The target is a DUF4178 domain-containing protein from an unclassified member of the Planctomycetota.

Target sequence: MWWQWGLYGFGGLLFVLIVAGWRPVRSVLREIRTERARELFHLQRERLELKFYELARKSGKPRGLRWIDADWEDSVKYVRERRSGDMVALVGITVRFEAVPGEGMEDNPNVSNPRDATAVFNYHRGRWITEGRALFNMSPDTAIDRYHDDYEPVPAPEPNR

Starting minibinder: PIPPPKSREEFLEALDEIEDPEEVAELFALANGDDDDEERSIASLYLDFFGDEKGFKKFLASL

All structures and changes in binding described here are predicted by computation; none has been observed experimentally.

## Mutant 1: E38V+L45I

In the starting binder, E38 forms a salt bridge with target K61 and rests against R133, while L45 lies among target P62, F97, R115 and F136. The pair E38V+L45I is computed to be unfavorable, so the starting sequence remains the working design. V38 still touches R133 but has no charge to offer K61, and I45 retains only R115 and F136. Either loss could be responsible in this background.

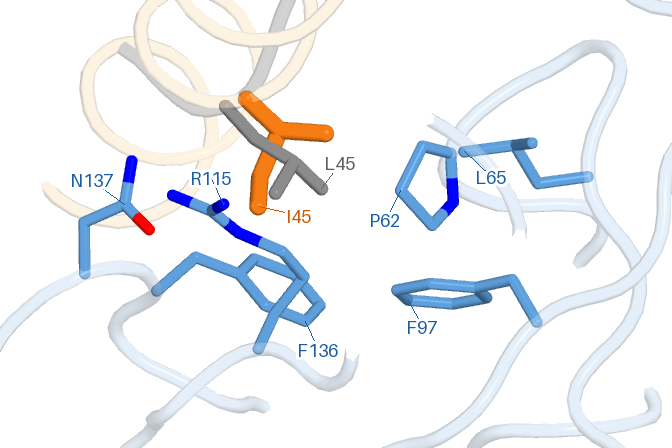
L45I near target P62, F97, R115 and F136, with the old side chain in gray, the new one in orange and target residues in blue. Dashes in these pictures mark polar contacts in a single prediction; only those that persist from model to model count as bonds in the text.

## Mutant 2: E38D+Y46W+F50Y

E38D shortens the partner of target K61. Y46W replaces a tyrosine that contacts target P62 and hydrogen-bonds to the R63 backbone, and F50Y adds a hydroxyl to the ring against target M105. The calculation strongly disfavors the combination, which is dropped. No reliable bound structure emerges, so the cause cannot be located, although each mutation preserves its residue's broad chemical class.

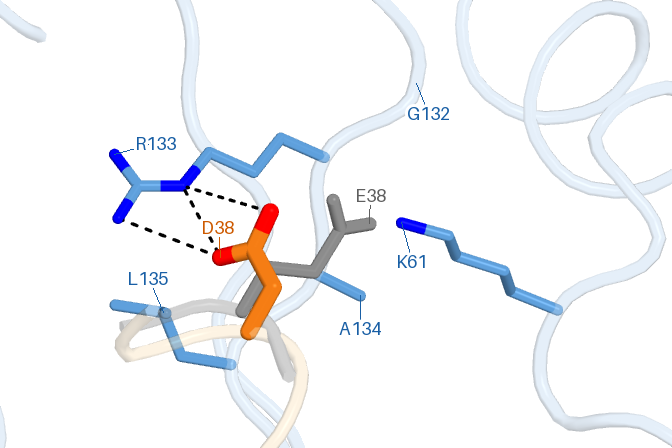
E38D beside target K61 and R133.

## Mutant 3: S41Y

Binder S41 sits against target L135 and F136, both strand residues, and hydrogen-bonds to the F136 backbone. S41Y is computed to be highly unfavorable and is not kept. The binder can no longer be placed with confidence. Serine probably fits because it is small enough to approach the backbone, whereas tyrosine adds a bulky ring and holds its hydroxyl much farther out.

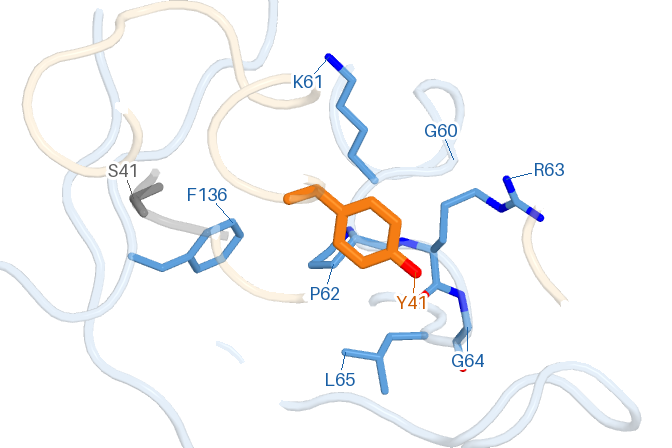
S41Y laid onto the earlier design's pose, with target K61, P62, R63 and F136.

## Mutant 4: I42T+L45Q

Two aliphatic binder residues become polar: I42, which touches target K61, P62 and F136, and L45, which shares the last two and also reaches F97 and R115. This mutant is heavily disfavored by the calculation and discarded. Its binding mode is uncertain. Plausibly, the target's proline and phenylalanine rings need hydrocarbon cover and cannot repay the cost of stripping water from polar groups.

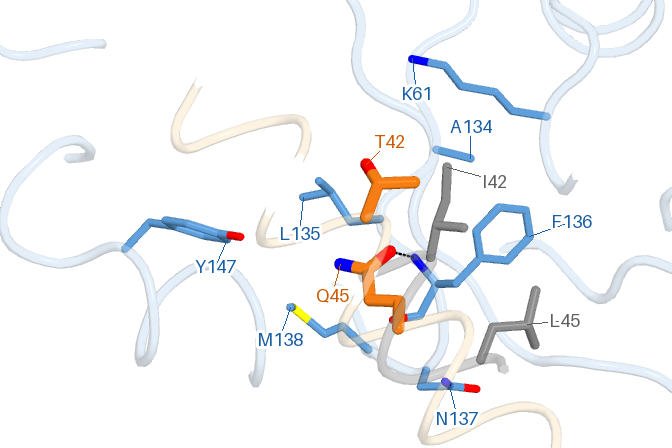
I42T+L45Q with target K61, L135, F136 and N137.

## Mutant 5: I42D+S44A

I42D puts a carboxylate where the binder meets target K61, P62 and F136. S44A removes the hydroxyl from a residue that hydrogen-bonds to target N137 through both side chain and backbone. The result is computed to be very unfavorable, and the working design stands. With no dependable complex to inspect, one can only infer that a charge suits this largely nonpolar spot poorly, despite the nearby lysine, or that the serine's bond is missed.

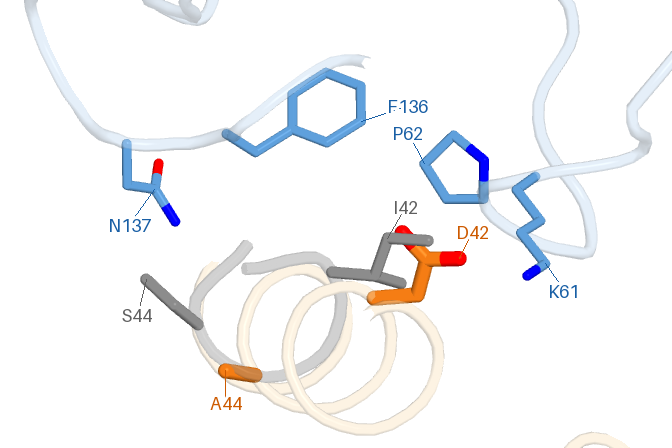
I42D+S44A near target K61, P62, F136 and N137.

## Mutant 6: Y46W

Y46W now appears alone, replacing the binder residue that lies on target P62 and bonds to the R63 backbone. The calculation disfavors it by a wide margin, and tyrosine stays. Again no convincing pose is found. Tryptophan is larger and lacks the hydroxyl, so it may fit this target loop badly. This mutation could by itself account for the outcome of mutant 2.

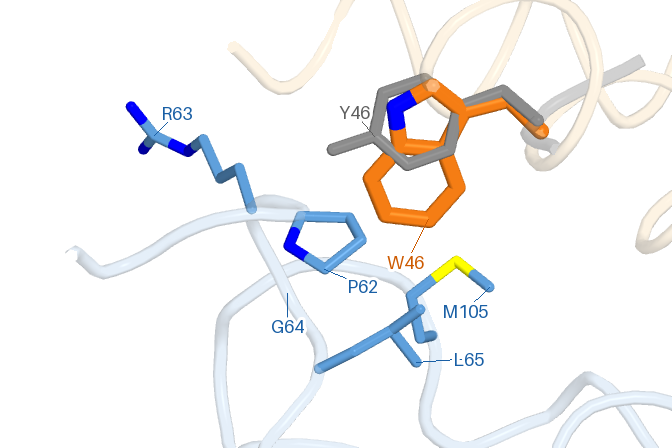
Y46W beside target P62, R63 and M105.

## Mutant 7: D37Y+E38D+Y46F+F49Y

Binder D37 touches target Y147 near the like charge of D150, E38 pairs with K61, and Y46 bonds to the R63 backbone. F49 nestles among target L65, M105, N110, V111 and R115, with backbone hydrogen bonds to N108 and N110. D37Y+E38D+Y46F+F49Y is computed to be strongly unfavorable and is set aside. The complex is too uncertain to assign blame, though removing a hydroxyl at 46 and adding one in the enclosed site at 49 are both reasonable suspects.

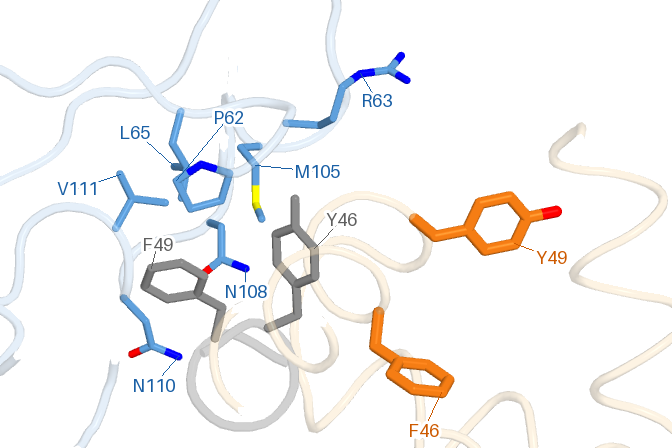
Y46F and F49Y laid onto the earlier design's pose, with target P62, R63, L65, M105 and V111.

## Mutant 8: A25K+F49M

A25K alters a position in the binder's second helix with no lasting target contact, while F49M replaces the ring surrounded by target L65, M105, N110, V111 and R115. The pair is favored by the calculation and becomes the working design. K25 stays off the interface. M49 keeps both backbone hydrogen bonds and all the packing except that on N110, while binder D48 loses its salt bridge to target R115. Flexible methionine may fit the pocket more comfortably, but the contacts do not explain the gain, and K25 could contribute.

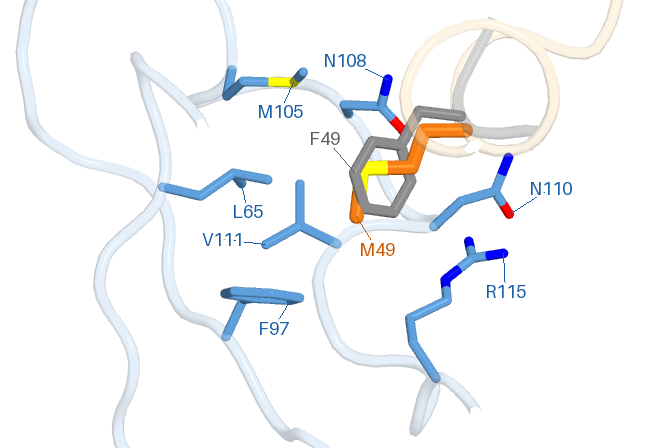
F49M among target L65, M105, N108, N110, V111 and R115.

## Mutant 9: F28T+E39G+F59Q+L63I

Binder F28 grazes target R63, E39 forms a salt bridge with K61, F59 covers G104 and M105, and the terminal L63 leans on R63. F28T+E39G+F59Q+L63I is computed to be very unfavorable, so none of it is retained. No trustworthy pose remains. Losing two aromatic rings and a charge, while placing glycine in a helix, could disturb the binder's fold as well as its interface.

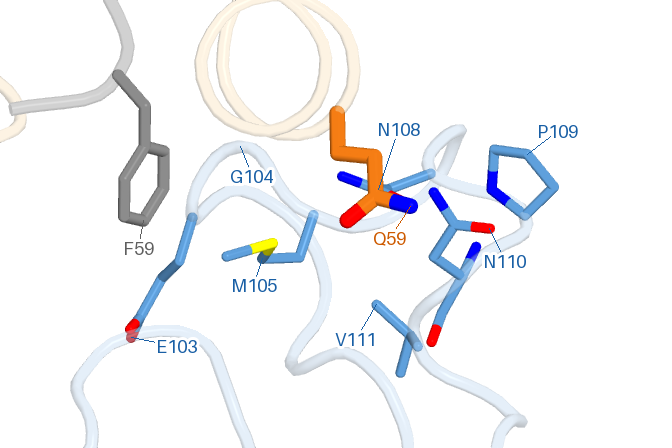
F59Q laid onto the earlier design's pose, near target E103, G104 and M105.

## Mutant 10: F28H

F28H changes a single residue of the binder's second helix, one that only brushes target R63. It is sharply disfavored by the calculation and rejected. The model cannot settle on a complex, which so marginal a contact hardly explains. Phenylalanine may instead support the binder's own packing in a way that the more polar histidine cannot.

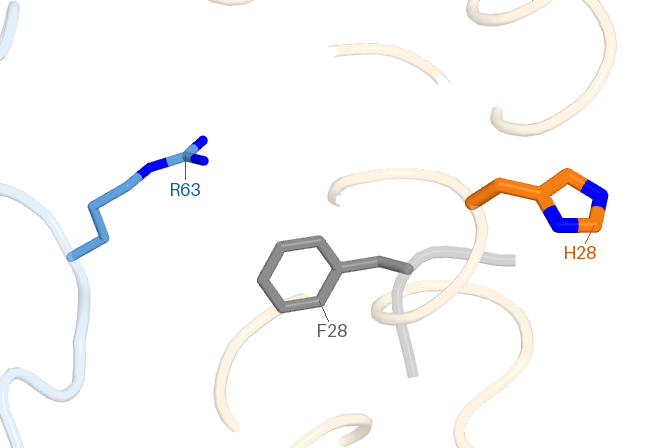
F28H beside target R63.

## Mutant 11: F28Y+F59L

F28Y adds a hydroxyl to the binder ring skirting target R63, and F59L removes the ring lying over target G104 and M105. Together they are computed to be highly unfavorable, leaving the working design unchanged. Y28 makes no persistent target contact, L59 reaches only M105, and binder Y46 and M49 both lose touch with M105. The aromatic cluster around that methionine seems to loosen, though either mutation could be the cause.

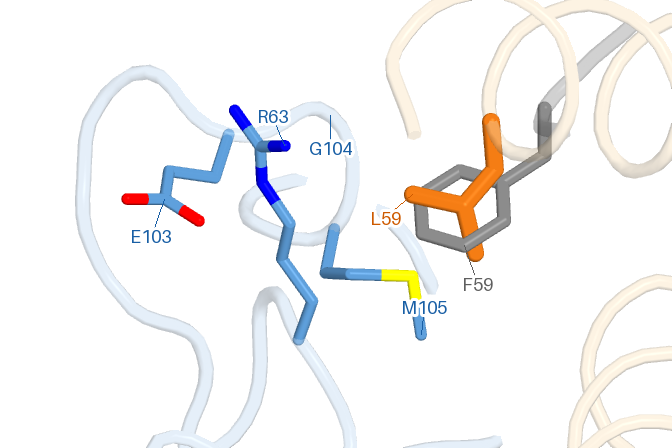
F59L near target E103, G104 and M105.

## Mutant 12: F50W

Binder F50 rests on target M105, and F50W enlarges its ring. The calculation favors this mutation, which joins the working design. W50 remains on M105, binder M49 gains contact with target F97, and binder Y46 gives up its contact with M105. The broad indole probably covers the methionine more fully, as sulfur-containing side chains pack well on aromatic faces.

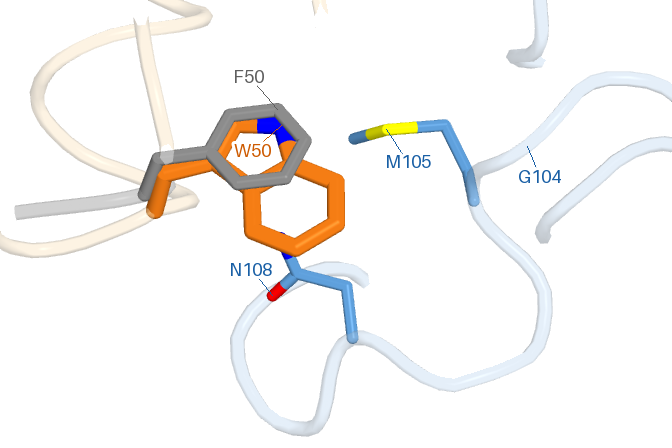
F50W with target G104, M105 and N108.

## Mutant 13: E38V+E39D+E53V+G55E

Binder E38 and E39 both pair with target K61, and E38 also touches R133; E53 and G55, in the fourth helix, have no regular target partner. E38V+E39D+E53V+G55E is computed to be favorable, and all four are carried forward. V38 stays against R133 and D39 maintains a bridge to K61, while V53 and E55 remain off the interface. Binder L45 loses target P62, and M49 loses F97. These contacts offer no clear reason for the gain, although replacing glycine may steady the helix. The salt bridge from position 38 is evidently dispensable here.

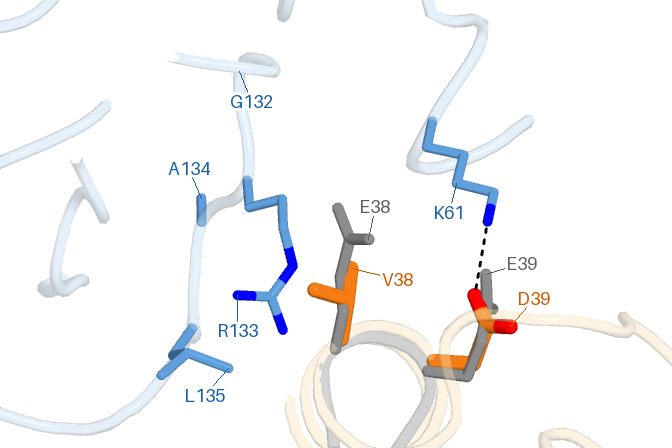
E38V+E39D beside target K61 and R133.

## Mutant 14: L45F+L63I

Binder L45 now contacts target F97, R115 and F136, and binder L63 lies against target R63. L45F+L63I is strongly disfavored by the calculation and is not adopted. I63 keeps its contact, and F45 reaches further, adding P62, L65 and N137. However, binder S44 loses both hydrogen bonds to N137, and M49 separates from R115. The ring may wedge its neighbors away from the target, so touching more residues need not mean a better fit.

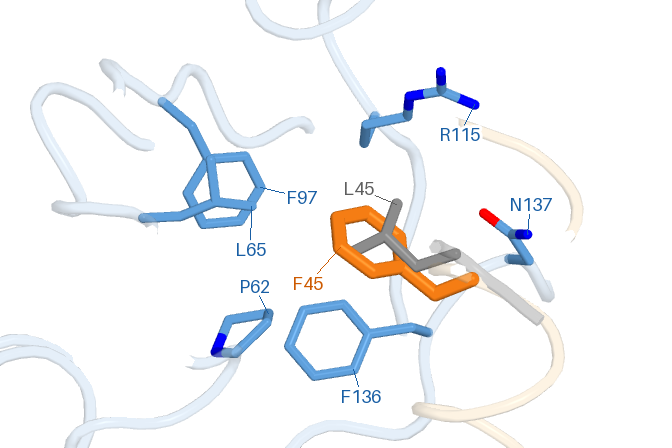
L45F among target P62, L65, F97, R115, F136 and N137.

## Mutant 15: D37E+S44T+D48S+W50L

Binder D37 lies against target Y147 and close to D150, S44 and D48 both hydrogen-bond to N137, and W50 touches M105 and N108. D37E+S44T+D48S+W50L is computed to be very unfavorable and goes no further. The bound arrangement is unresolved. Altering both partners of N137 while removing the ring over M105 may weaken two anchors at once.

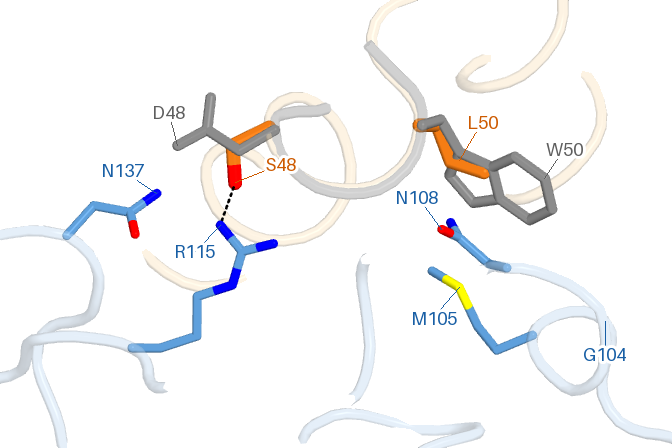
D48S and W50L with target M105, N108, R115 and N137.

## Mutant 16: S41A+L45R

S41A deletes the binder hydroxyl beside the target F136 backbone, and L45R puts a positive charge in place of the leucine against target F97, R115 and F136. The calculation weighs heavily against this pair, and the working design is retained. No credible pose is obtained. Arginine would face a like charge in an otherwise greasy site, and alanine cannot supply a side-chain hydrogen bond; either may matter.

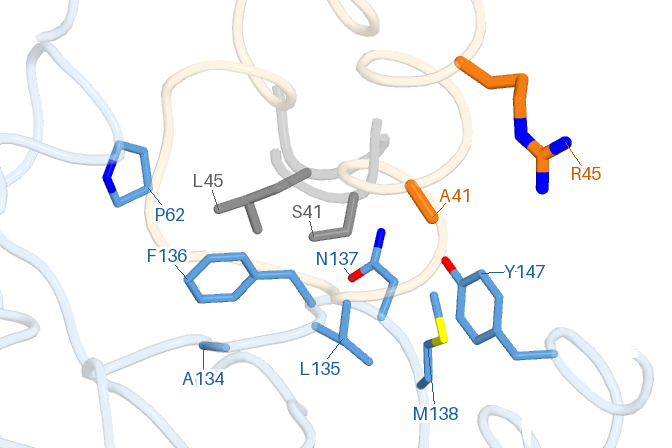
S41A+L45R laid onto the earlier design's pose, near target P62, L135, F136 and N137.

## Mutant 17: D36N+L45I+L63M

D36N neutralizes a binder residue with no stable target contact. L45I reshapes the side chain against target F97, R115 and F136, and L63M lengthens the one against target R63. The trio is computed to be favorable and enters the working design. I45 keeps all three partners, M63 adds a backbone hydrogen bond to R63, and binder M49 regains target N110. Binder S44 loses its backbone bond to N137, and W50 leaves N108. The new terminal bond may help, but no mutation is isolated. Both L45I and E38V appeared in mutant 1, so their effect apparently depends on the surrounding sequence.

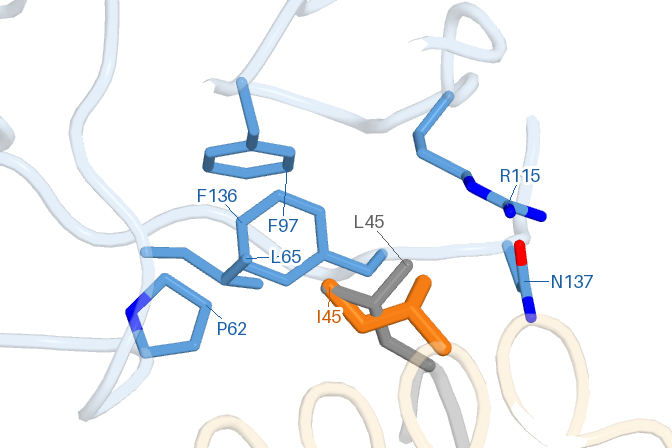
L45I with target F97, R115, F136 and N137.

## The resulting design

The best design overall is mutant 17, which combines A25K+D36N+E38V+E39D+L45I+F49M+F50W+E53V+G55E+L63M. It is computed to be far more favorable than the start, and its interface is predicted with confidence.

Final sequence: PIPPPKSREEFLEALDEIEDPEEVKELFALANGDDNDVDRSIASIYLDMWGDVKEFKKFLASM

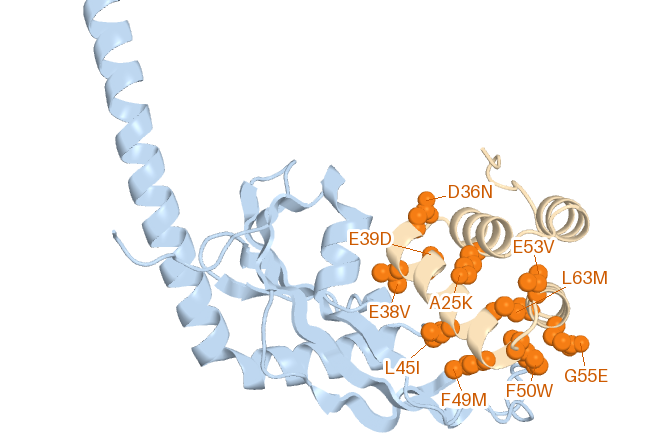
The whole final complex, with the target in pale blue, the binder in pale orange and side chains that differ from the start as orange spheres.

The predictions favor a binder whose third helix carries most of the interface. At its center, they prefer aliphatic residues against target F136: isoleucine at 42, and leucine or isoleucine at 45. Small polar residues flank these, with S41 bonding to the target F136 backbone and S44 and D48 to N137. Binder Y46 meets target P62 and the R63 backbone, with M63 adding a further contact to R63. Around target M105, the favored set is a flexible methionine at 49, tryptophan at 50 and phenylalanine at 59. At the edge, binder D34 and D39 pair with target K61, and D35 with R133.

The calculation argues most directly against tyrosine at 41, tryptophan at 46 and histidine at 28, where phenylalanine seems worth keeping despite its slight target contact. On the weaker evidence of combined mutations, it also disfavors polar or charged residues at 42 and 45, an aromatic ring at 45, and loss of the rings at 50 and 59.